# Mutations in a minibinder against a ChsH2 zinc ribbon protein

The target is a bacterial ChsH2 rubredoxin-like zinc ribbon domain-containing protein.

Target sequence: MANKVVNAAKCRKCGKLTYPTHFYCPACGATEFDAVPIEGEGRLLTWTRCYNLSLDYDDLFIALGIVEMDMGIRALGQLRIEEPRTGMRVRATVGPVRDVNGRDVYGLIFESAEPVAAEA

Starting binder sequence: SEELKRFLLEMALDILYAFQIQGYSKSKEGVIEVLKNLLRNYLGSGIDDEIYEIIEEKYDDAEAEFDRLNN

This is the structural model for those sequences.
């Protein structure tokens, strides 16, 4: 893809952000949207493991979570977090999530954004 | 309570659309199972059966809408 970016949609009429894009704005019904890159941090609202995966995924299961992003959307994506916890801080990134005929398909991935008293 | 129901249904619709785009699972049963688990984990308890019935209906609506726009 041109930018390796996952976009939310911002309603041109009322400004509501959604992800994924709906065909009509859920707040006001308008049909015109601007693309807004999903980026930054959020809080993990809920998560689970998905075991009944499409064959495009080369995994036994993946962790999926819904994140309330500081930017004002809720977004579902894959968690690349060793021990996910509801309420934890996470950061949105974009990376390869599945393989279609030998080609990577990119998607929304969340990583831990918890403070780490690590290497200073 | 009515505000909570609206919130849950909006979240469910977002999840359904995300599954259409990312294709995590291609079966209705698989998608609904994950959606139910996400909502259960969010609430920390069981979900009203009325909410599940609405989610099942929204799945069919979302699938039909997605098919229409991709055909």
């Amino acid at each position: 893809m041109a930018n390796k970016v996952v976009n939310a949609a911002k309603c041109r009429k009322c400004g509501k952000l959604t992800y994924p894009t709906h065909f009509y704005c859920p707040a006001c019904g308008a049909t015109e949207f601007d693309a807004v890159p999903i980026e930054g941090e959020g809080r993990l609202l809920t998560w689970t493991r998905c075991y009944n995966l499409s064959l495009d995924y080369d995994d036994l299961f993946i962790a999926l979570g819904i994140v309330e992003m500081d930017m004002g959307i809720r977004a579902l994506g894959q968690l690349r977090i060793e021990e996910p916890r509801t309420g934890m801080r996470v950061r949105a990134t974009v990376g390869p999530v599945r393989d279609v005929n030998g080609r990577d398909v990119y998607g929304l991935i969340f990583e831990s954004a918890e403070p780490v008293a690590a290497e200073a | 309570s009515e505000e909570l129901k609206r919130f849950l249904l909006e979240m469910a619709l977002d999840i359904l659309y995300a599954f259409q785009i990312q294709g995590y699972s291609k079966s209705k049963e698989g998608v609904i199972e994950v959606l139910k688990n996400l909502l259960r984990n969010y609430l920390g308890s069981g979900i009203d059966d009325e909410i599940y019935e609405i989610i099942e209906e929204k799945y069919d609506d979302a699938e039909a809408e997605f098919d229409r726009l991709n055909n």

All structures and binding outcomes described here are computational predictions, and none comes from an experiment.

1. We begin with F19→V + Y24→E in the binder, and predicted binding is greatly reduced. In the starting design, F19 on helix 1 rests against target L64 and L76, while the loop residue Y24 lies on target Y57, I62 and L64 and shares a backbone hydrogen bond with S54. The variant cannot be placed reliably on the target. Removing two aromatic rings from a hydrophobic surface, and adding a charge, is the likely cause.

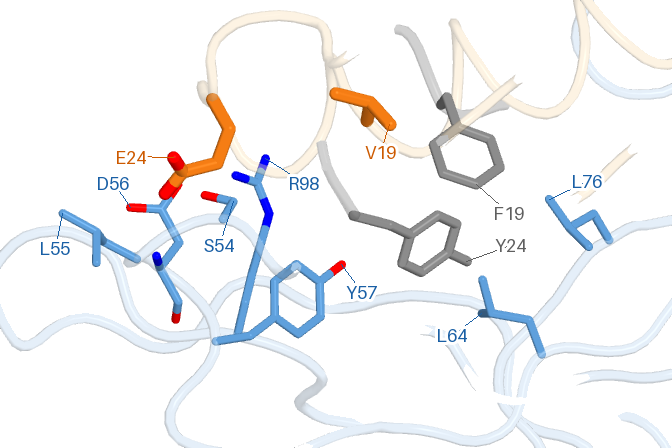
Y24→E + F19→V laid onto the earlier pose, with old side chains gray, new ones orange, and target residues, including Y57, L64 and L76, blue. In every panel, a dashed line is a polar contact in that particular model; a bond that most other predictions lack is treated as absent in the text.

2. F7→K + L38→F + Y42→R, again on the starting design, is predicted to weaken binding. On helix 2, F38 keeps the leucine's contacts and also reaches target L64 and L76. However, K7 loses the contact with target R74, and R42 only grazes target L45 and T46, where the tyrosine was well seated. Those losses may outweigh anything the new ring adds.

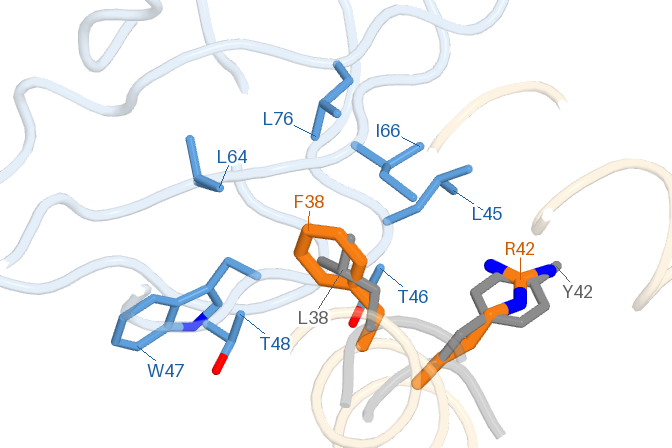
L38→F + Y42→R with target L45 through T48, L64, I66 and L76.

3. D14→E + Q22→K is disfavored by the calculation. E14 retains the salt bridge to target R74 but not the hydrogen bond to H22. Position 22 gives up its backbone hydrogen bonds to target Y57 and R98 and bonds to H22 instead. The whole binder sits differently, so the effect is hard to assign to either mutation.

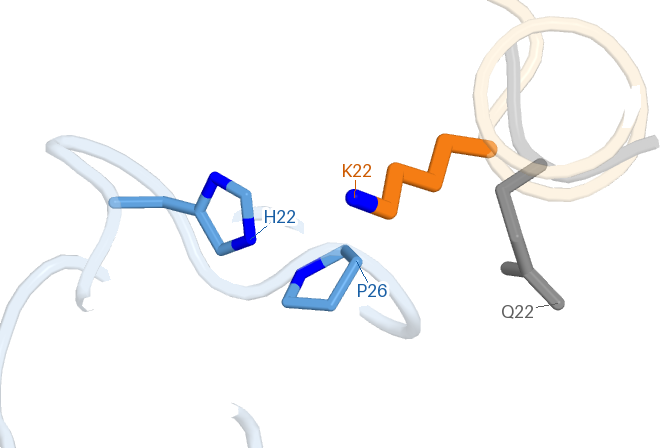
Q22→K near target H22 and P26, with the old binder laid onto the new pose.

4. With M11→F + I15→V + L69→M, predicted binding is essentially unchanged. F11 still meets target I66, the smaller V15 just brushes it, and M69 on helix 3 stays against target F23. These hydrophobic exchanges appear tolerated, but they are not carried forward.

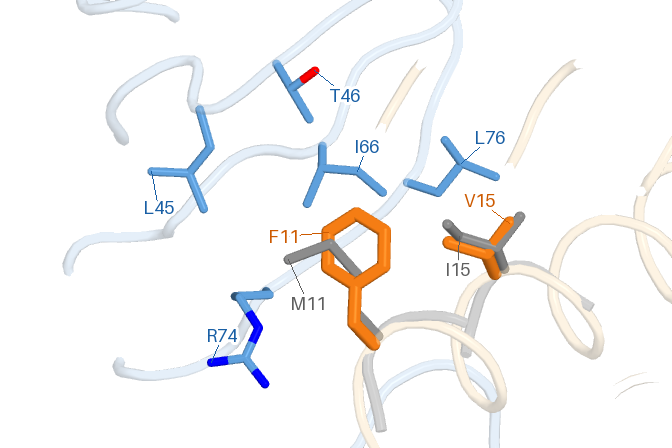
M11→F + I15→V with target I66, R74 and L76.

5. Q22→E + S25→N + K26→Q is computed to be about neutral. E22 keeps a backbone hydrogen bond to target R98. The two loop residues let go of target N52, S54 and D56, though a positive charge near R98 also disappears. Either these loop contacts matter little or the changes offset one another.

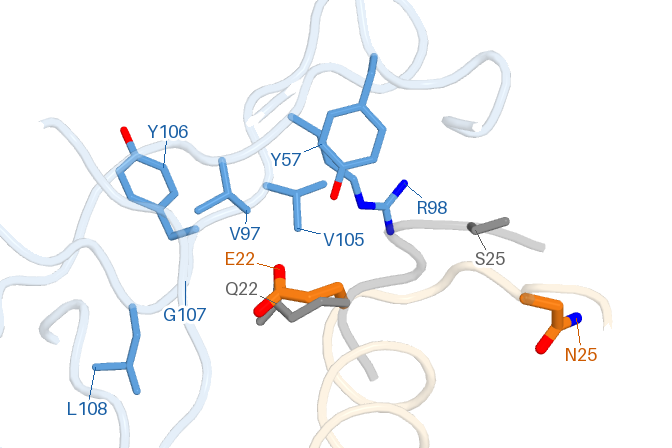
Q22→E + S25→N with target Y57, V97 and R98.

6. Predicted binding is reduced by L38→V + N41→R. L38 originally nestles against target T46, W47, T48 and I66, and N41 hydrogen bonds to the W47 backbone. In the variant the binder adopts another pose, with R41 at target R98 and Y106, and V38 skimming P20 and L76. This suggests that the original pair helps hold helix 2 along the target strand.

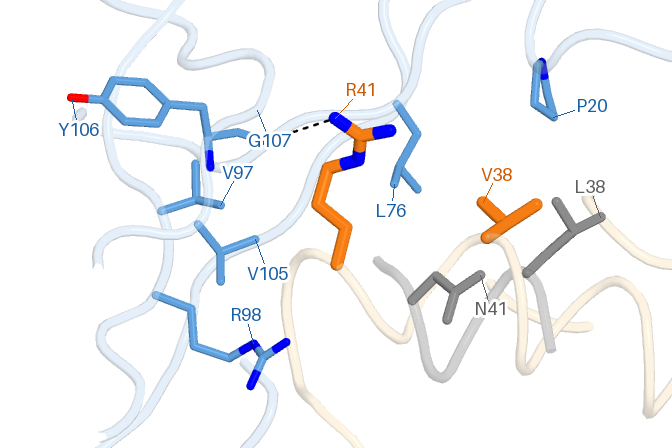
L38→V + N41→R near target P20, L76, R98 and Y106, with the old binder laid onto the new pose.

7. A18→L + I21→M is predicted to strengthen binding. L18 presents a larger side chain to the same target residues, P20 and L76, while M21 extends from target P20 to Y19. Binder E10 also gains a salt bridge to target K16, although a few contacts elsewhere are lost. Fuller hydrophobic packing around P20 plausibly explains the pair's gain. This becomes the best design so far, with both mutations carried forward.

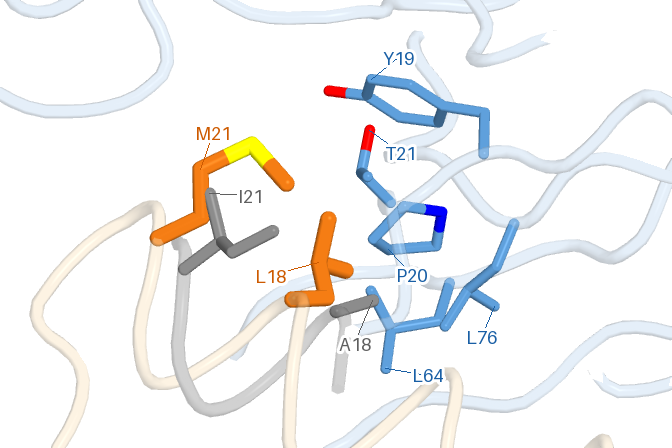
A18→L + I21→M with target Y19, P20 and L76.

8. On this new background, L13→K + F19→Y + M21→R is computed to be unfavorable. K13 leaves target H22, position 19 moves from target L64 to L53, and R21 abandons target Y19 and P20. Charged side chains seem poor substitutes for hydrophobic ones against these rings, though the added hydroxyl at position 19 could contribute.

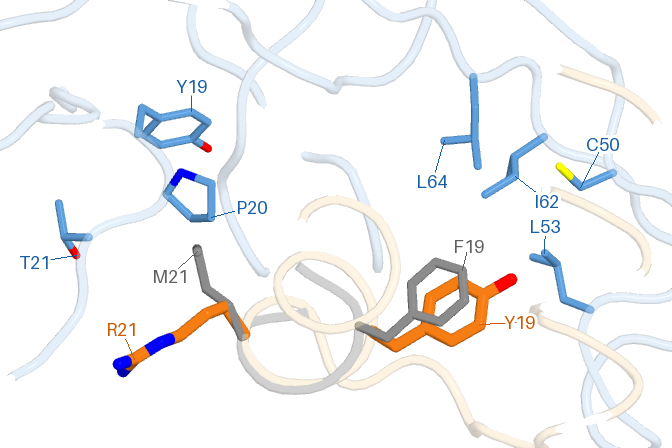
F19→Y + M21→R with target Y19, P20, L53 and L64.

9. L13→E + D14→E + Q22→M is strongly disfavored by the calculation. Both glutamates lose touch with target H22. In the best design so far, binder Q22 hydrogen bonds to target Q78, and methionine does not replace that bond. Losing polar contacts at two separate places may account for the size of the drop.

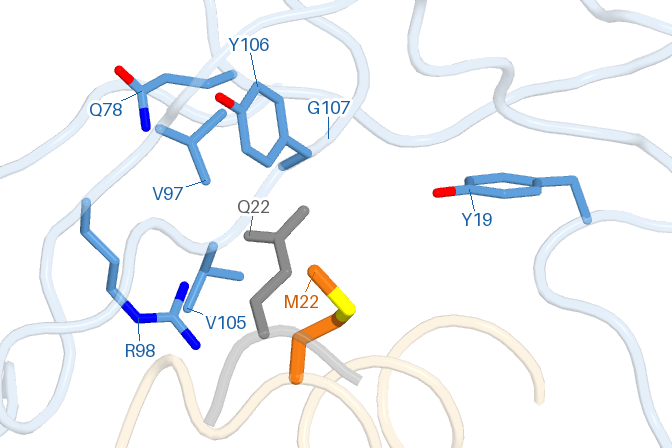
Q22→M with target Q78, V97, R98 and V105.

10. For L13→F + Y17→M, predicted binding is reduced. F13 still lies against target H22. M17 keeps the contact with target P20, but lacks the tyrosine's packing against H22 and its hydrogen bond to the F23 backbone. The contacts point to the missing ring and hydroxyl, although that mutation is not tested alone.

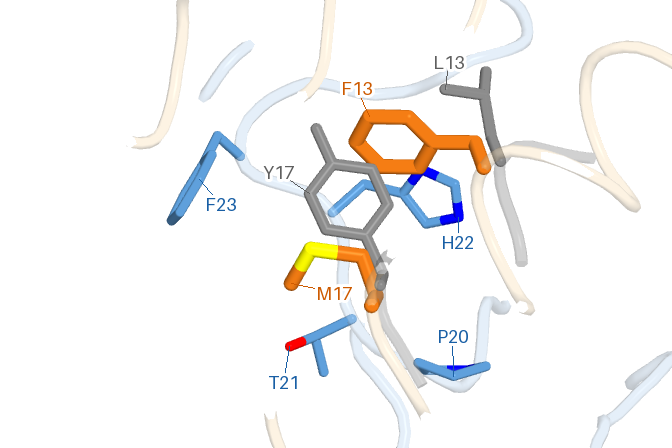
Y17→M + L13→F with target P20 through F23.

11. Q22→H + L38→I is predicted to weaken binding sharply. The histidine stays on target V97 but forms no hydrogen bond to Q78 or R98. I38 touches target T46 and I66, having lost W47, T48 and the backbone hydrogen bond to T46. Like valine earlier, isoleucine branches close to the backbone, which may fit this strand poorly.

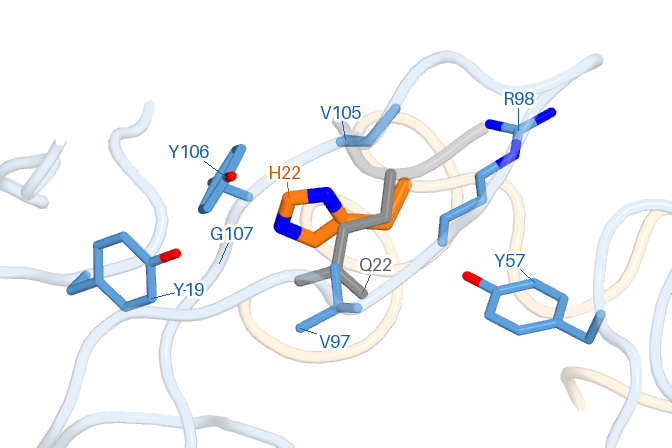
Q22→H with target Y57, V97 and R98.

12. The calculation disfavors D14→M + S25→L + L38→A. M14 spreads across more of the target, adding I66, R74 and A75, but forfeits the hydrogen bond to H22. L25 loses the serine's bond to target S54, and A38 keeps its backbone bond but packs only against target T48. Broader hydrophobic contact at position 14 apparently cannot make up for these losses.

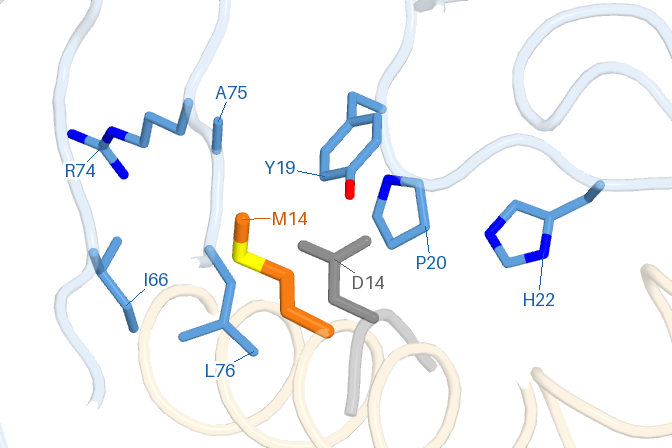
D14→M with target P20, H22, I66 and R74 through L76.

13. With L13→F + E65→M, predicted binding is greatly reduced. M65 shifts from target Y24 to F23, and this time F13 has no stable partner. Binder Y17, though not mutated, loses its hold on target H22 and the F23 backbone. The cost may therefore be indirect, arising from a poorer fit along this target loop.

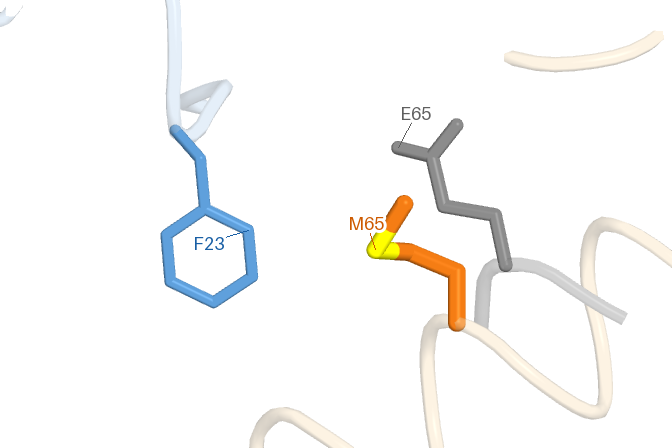
E65→M beside target F23, with the old binder laid onto the new pose.

14. N37→M + L38→M leaves predicted binding about unchanged. M37 stays on target T48, and M38 preserves the leucine's strand contacts while reaching target L64 and I66. Binder Q22 loses its backbone bond to target R98. Flexible methionine seems an adequate replacement here, but the pair is not kept.

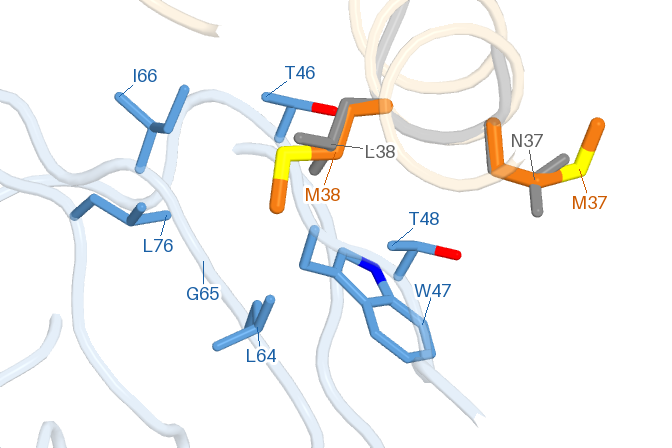
L38→M + N37→M with target T46 through T48, L64 and I66.

15. L13→Y + Y24→I + N41→M is computed to be highly unfavorable. Y13 maintains contact with target H22. I24 still finds hydrophobic partners but cannot reproduce the tyrosine's hydrogen bonds to target Q78 and the V97 backbone. Likewise, M41 touches target W47 without bonding to its backbone. Packing alone appears insufficient where the target offers hydrogen bond partners.

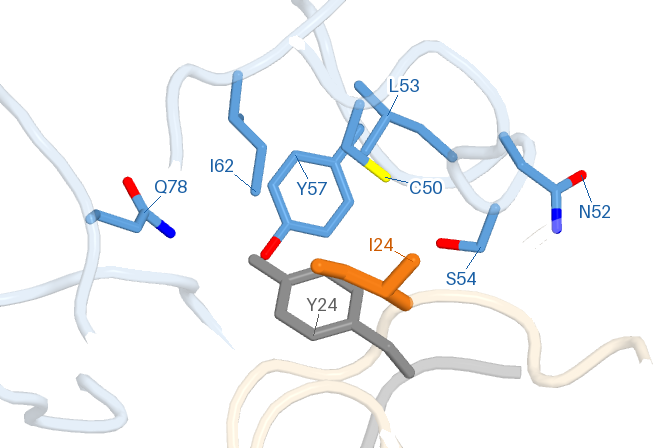
Y24→I with target L53, Y57, I62 and Q78.

16. D14→I + V34→F is predicted to weaken binding substantially. F34 expands from target C50 onto T48 and L64, while I14 loses target P20 and the bond to H22. Binder L13 and Y17 also lose contacts with that loop. Every replacement of D14 has removed the H22 bond, making it a likely factor, though the bulk of F34 could also matter.

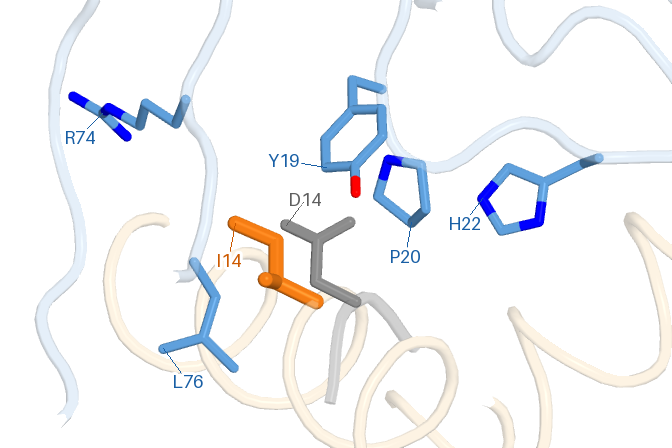
D14→I with target P20, H22, R74 and L76.

17. With I47→L + E65→L + L69→A, predicted binding is improved. Binder position 47 makes no lasting target contact before or after. L65 only brushes target Y24, against which the glutamate packed, and A69 meets target F23 and Y24 as the leucine did. The contacts do not explain the gain. All three mutations are kept.

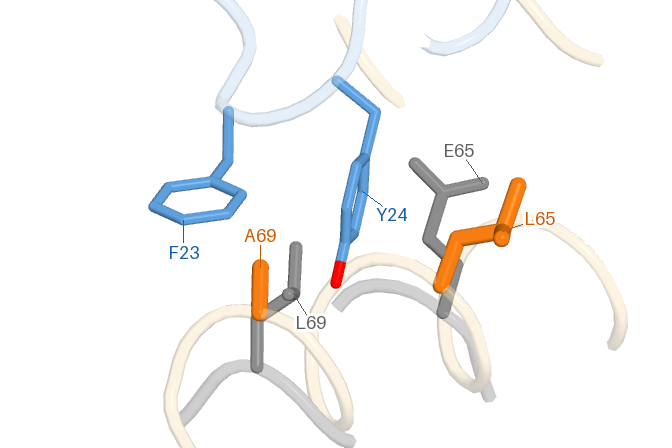
L69→A + E65→L with target F23 and Y24.

The best design overall carries A18→L + I21→M + I47→L + E65→L + L69→A. Its predicted binding is greatly improved over the start, and its interface is modelled with confidence.

Final binder sequence: SEELKRFLLEMALDILYLFQMQGYSKSKEGVIEVLKNLLRNYLGSGLDDEIYEIIEEKYDDAEALFDRANN

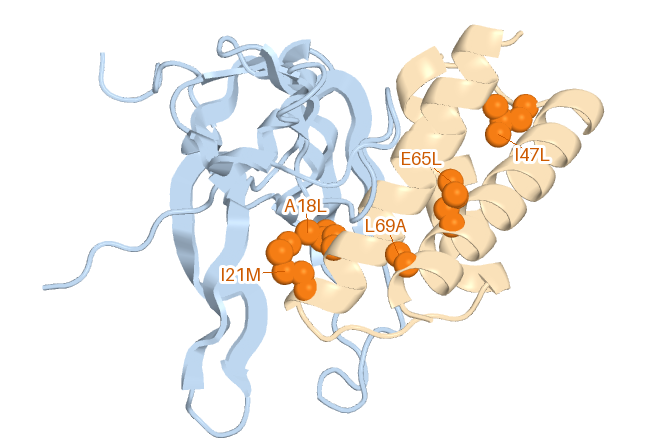
The final complex, with the target pale blue, the binder pale orange, and side chains that differ from the start as orange spheres.

So what does this target want from a binder? Since the mutations always come in groups, preferences at single positions are inferences. On helix 1, the predictions favor sizable hydrophobic side chains: L18 and M21 around target P20, F19 against target L64, and L13 against target H22. Among them sit a short acid, D14, bonding to target H22, and a tyrosine, Y17, bonding to the target's F23 backbone. Further along, binder Q22 and Y24 supply an amide and a hydroxyl to target Q78.

On helix 2, the predictions favor leucine at position 38, with methionine tolerated, and N41 and Y42 alongside it on the target strand from L45 to T48. On helix 3, L65 and the small A69 are favored together with the loop residue L47, for reasons that remain unclear.

The calculation disfavors variants that put charges in place of the interface's hydrophobic residues, or that make position 38 small or branched near the backbone. It also disfavors those that give up the hydrogen bonds of D14, Y17, Y24 or N41, or the bond from Q22 to target Q78, even when new packing appears in exchange.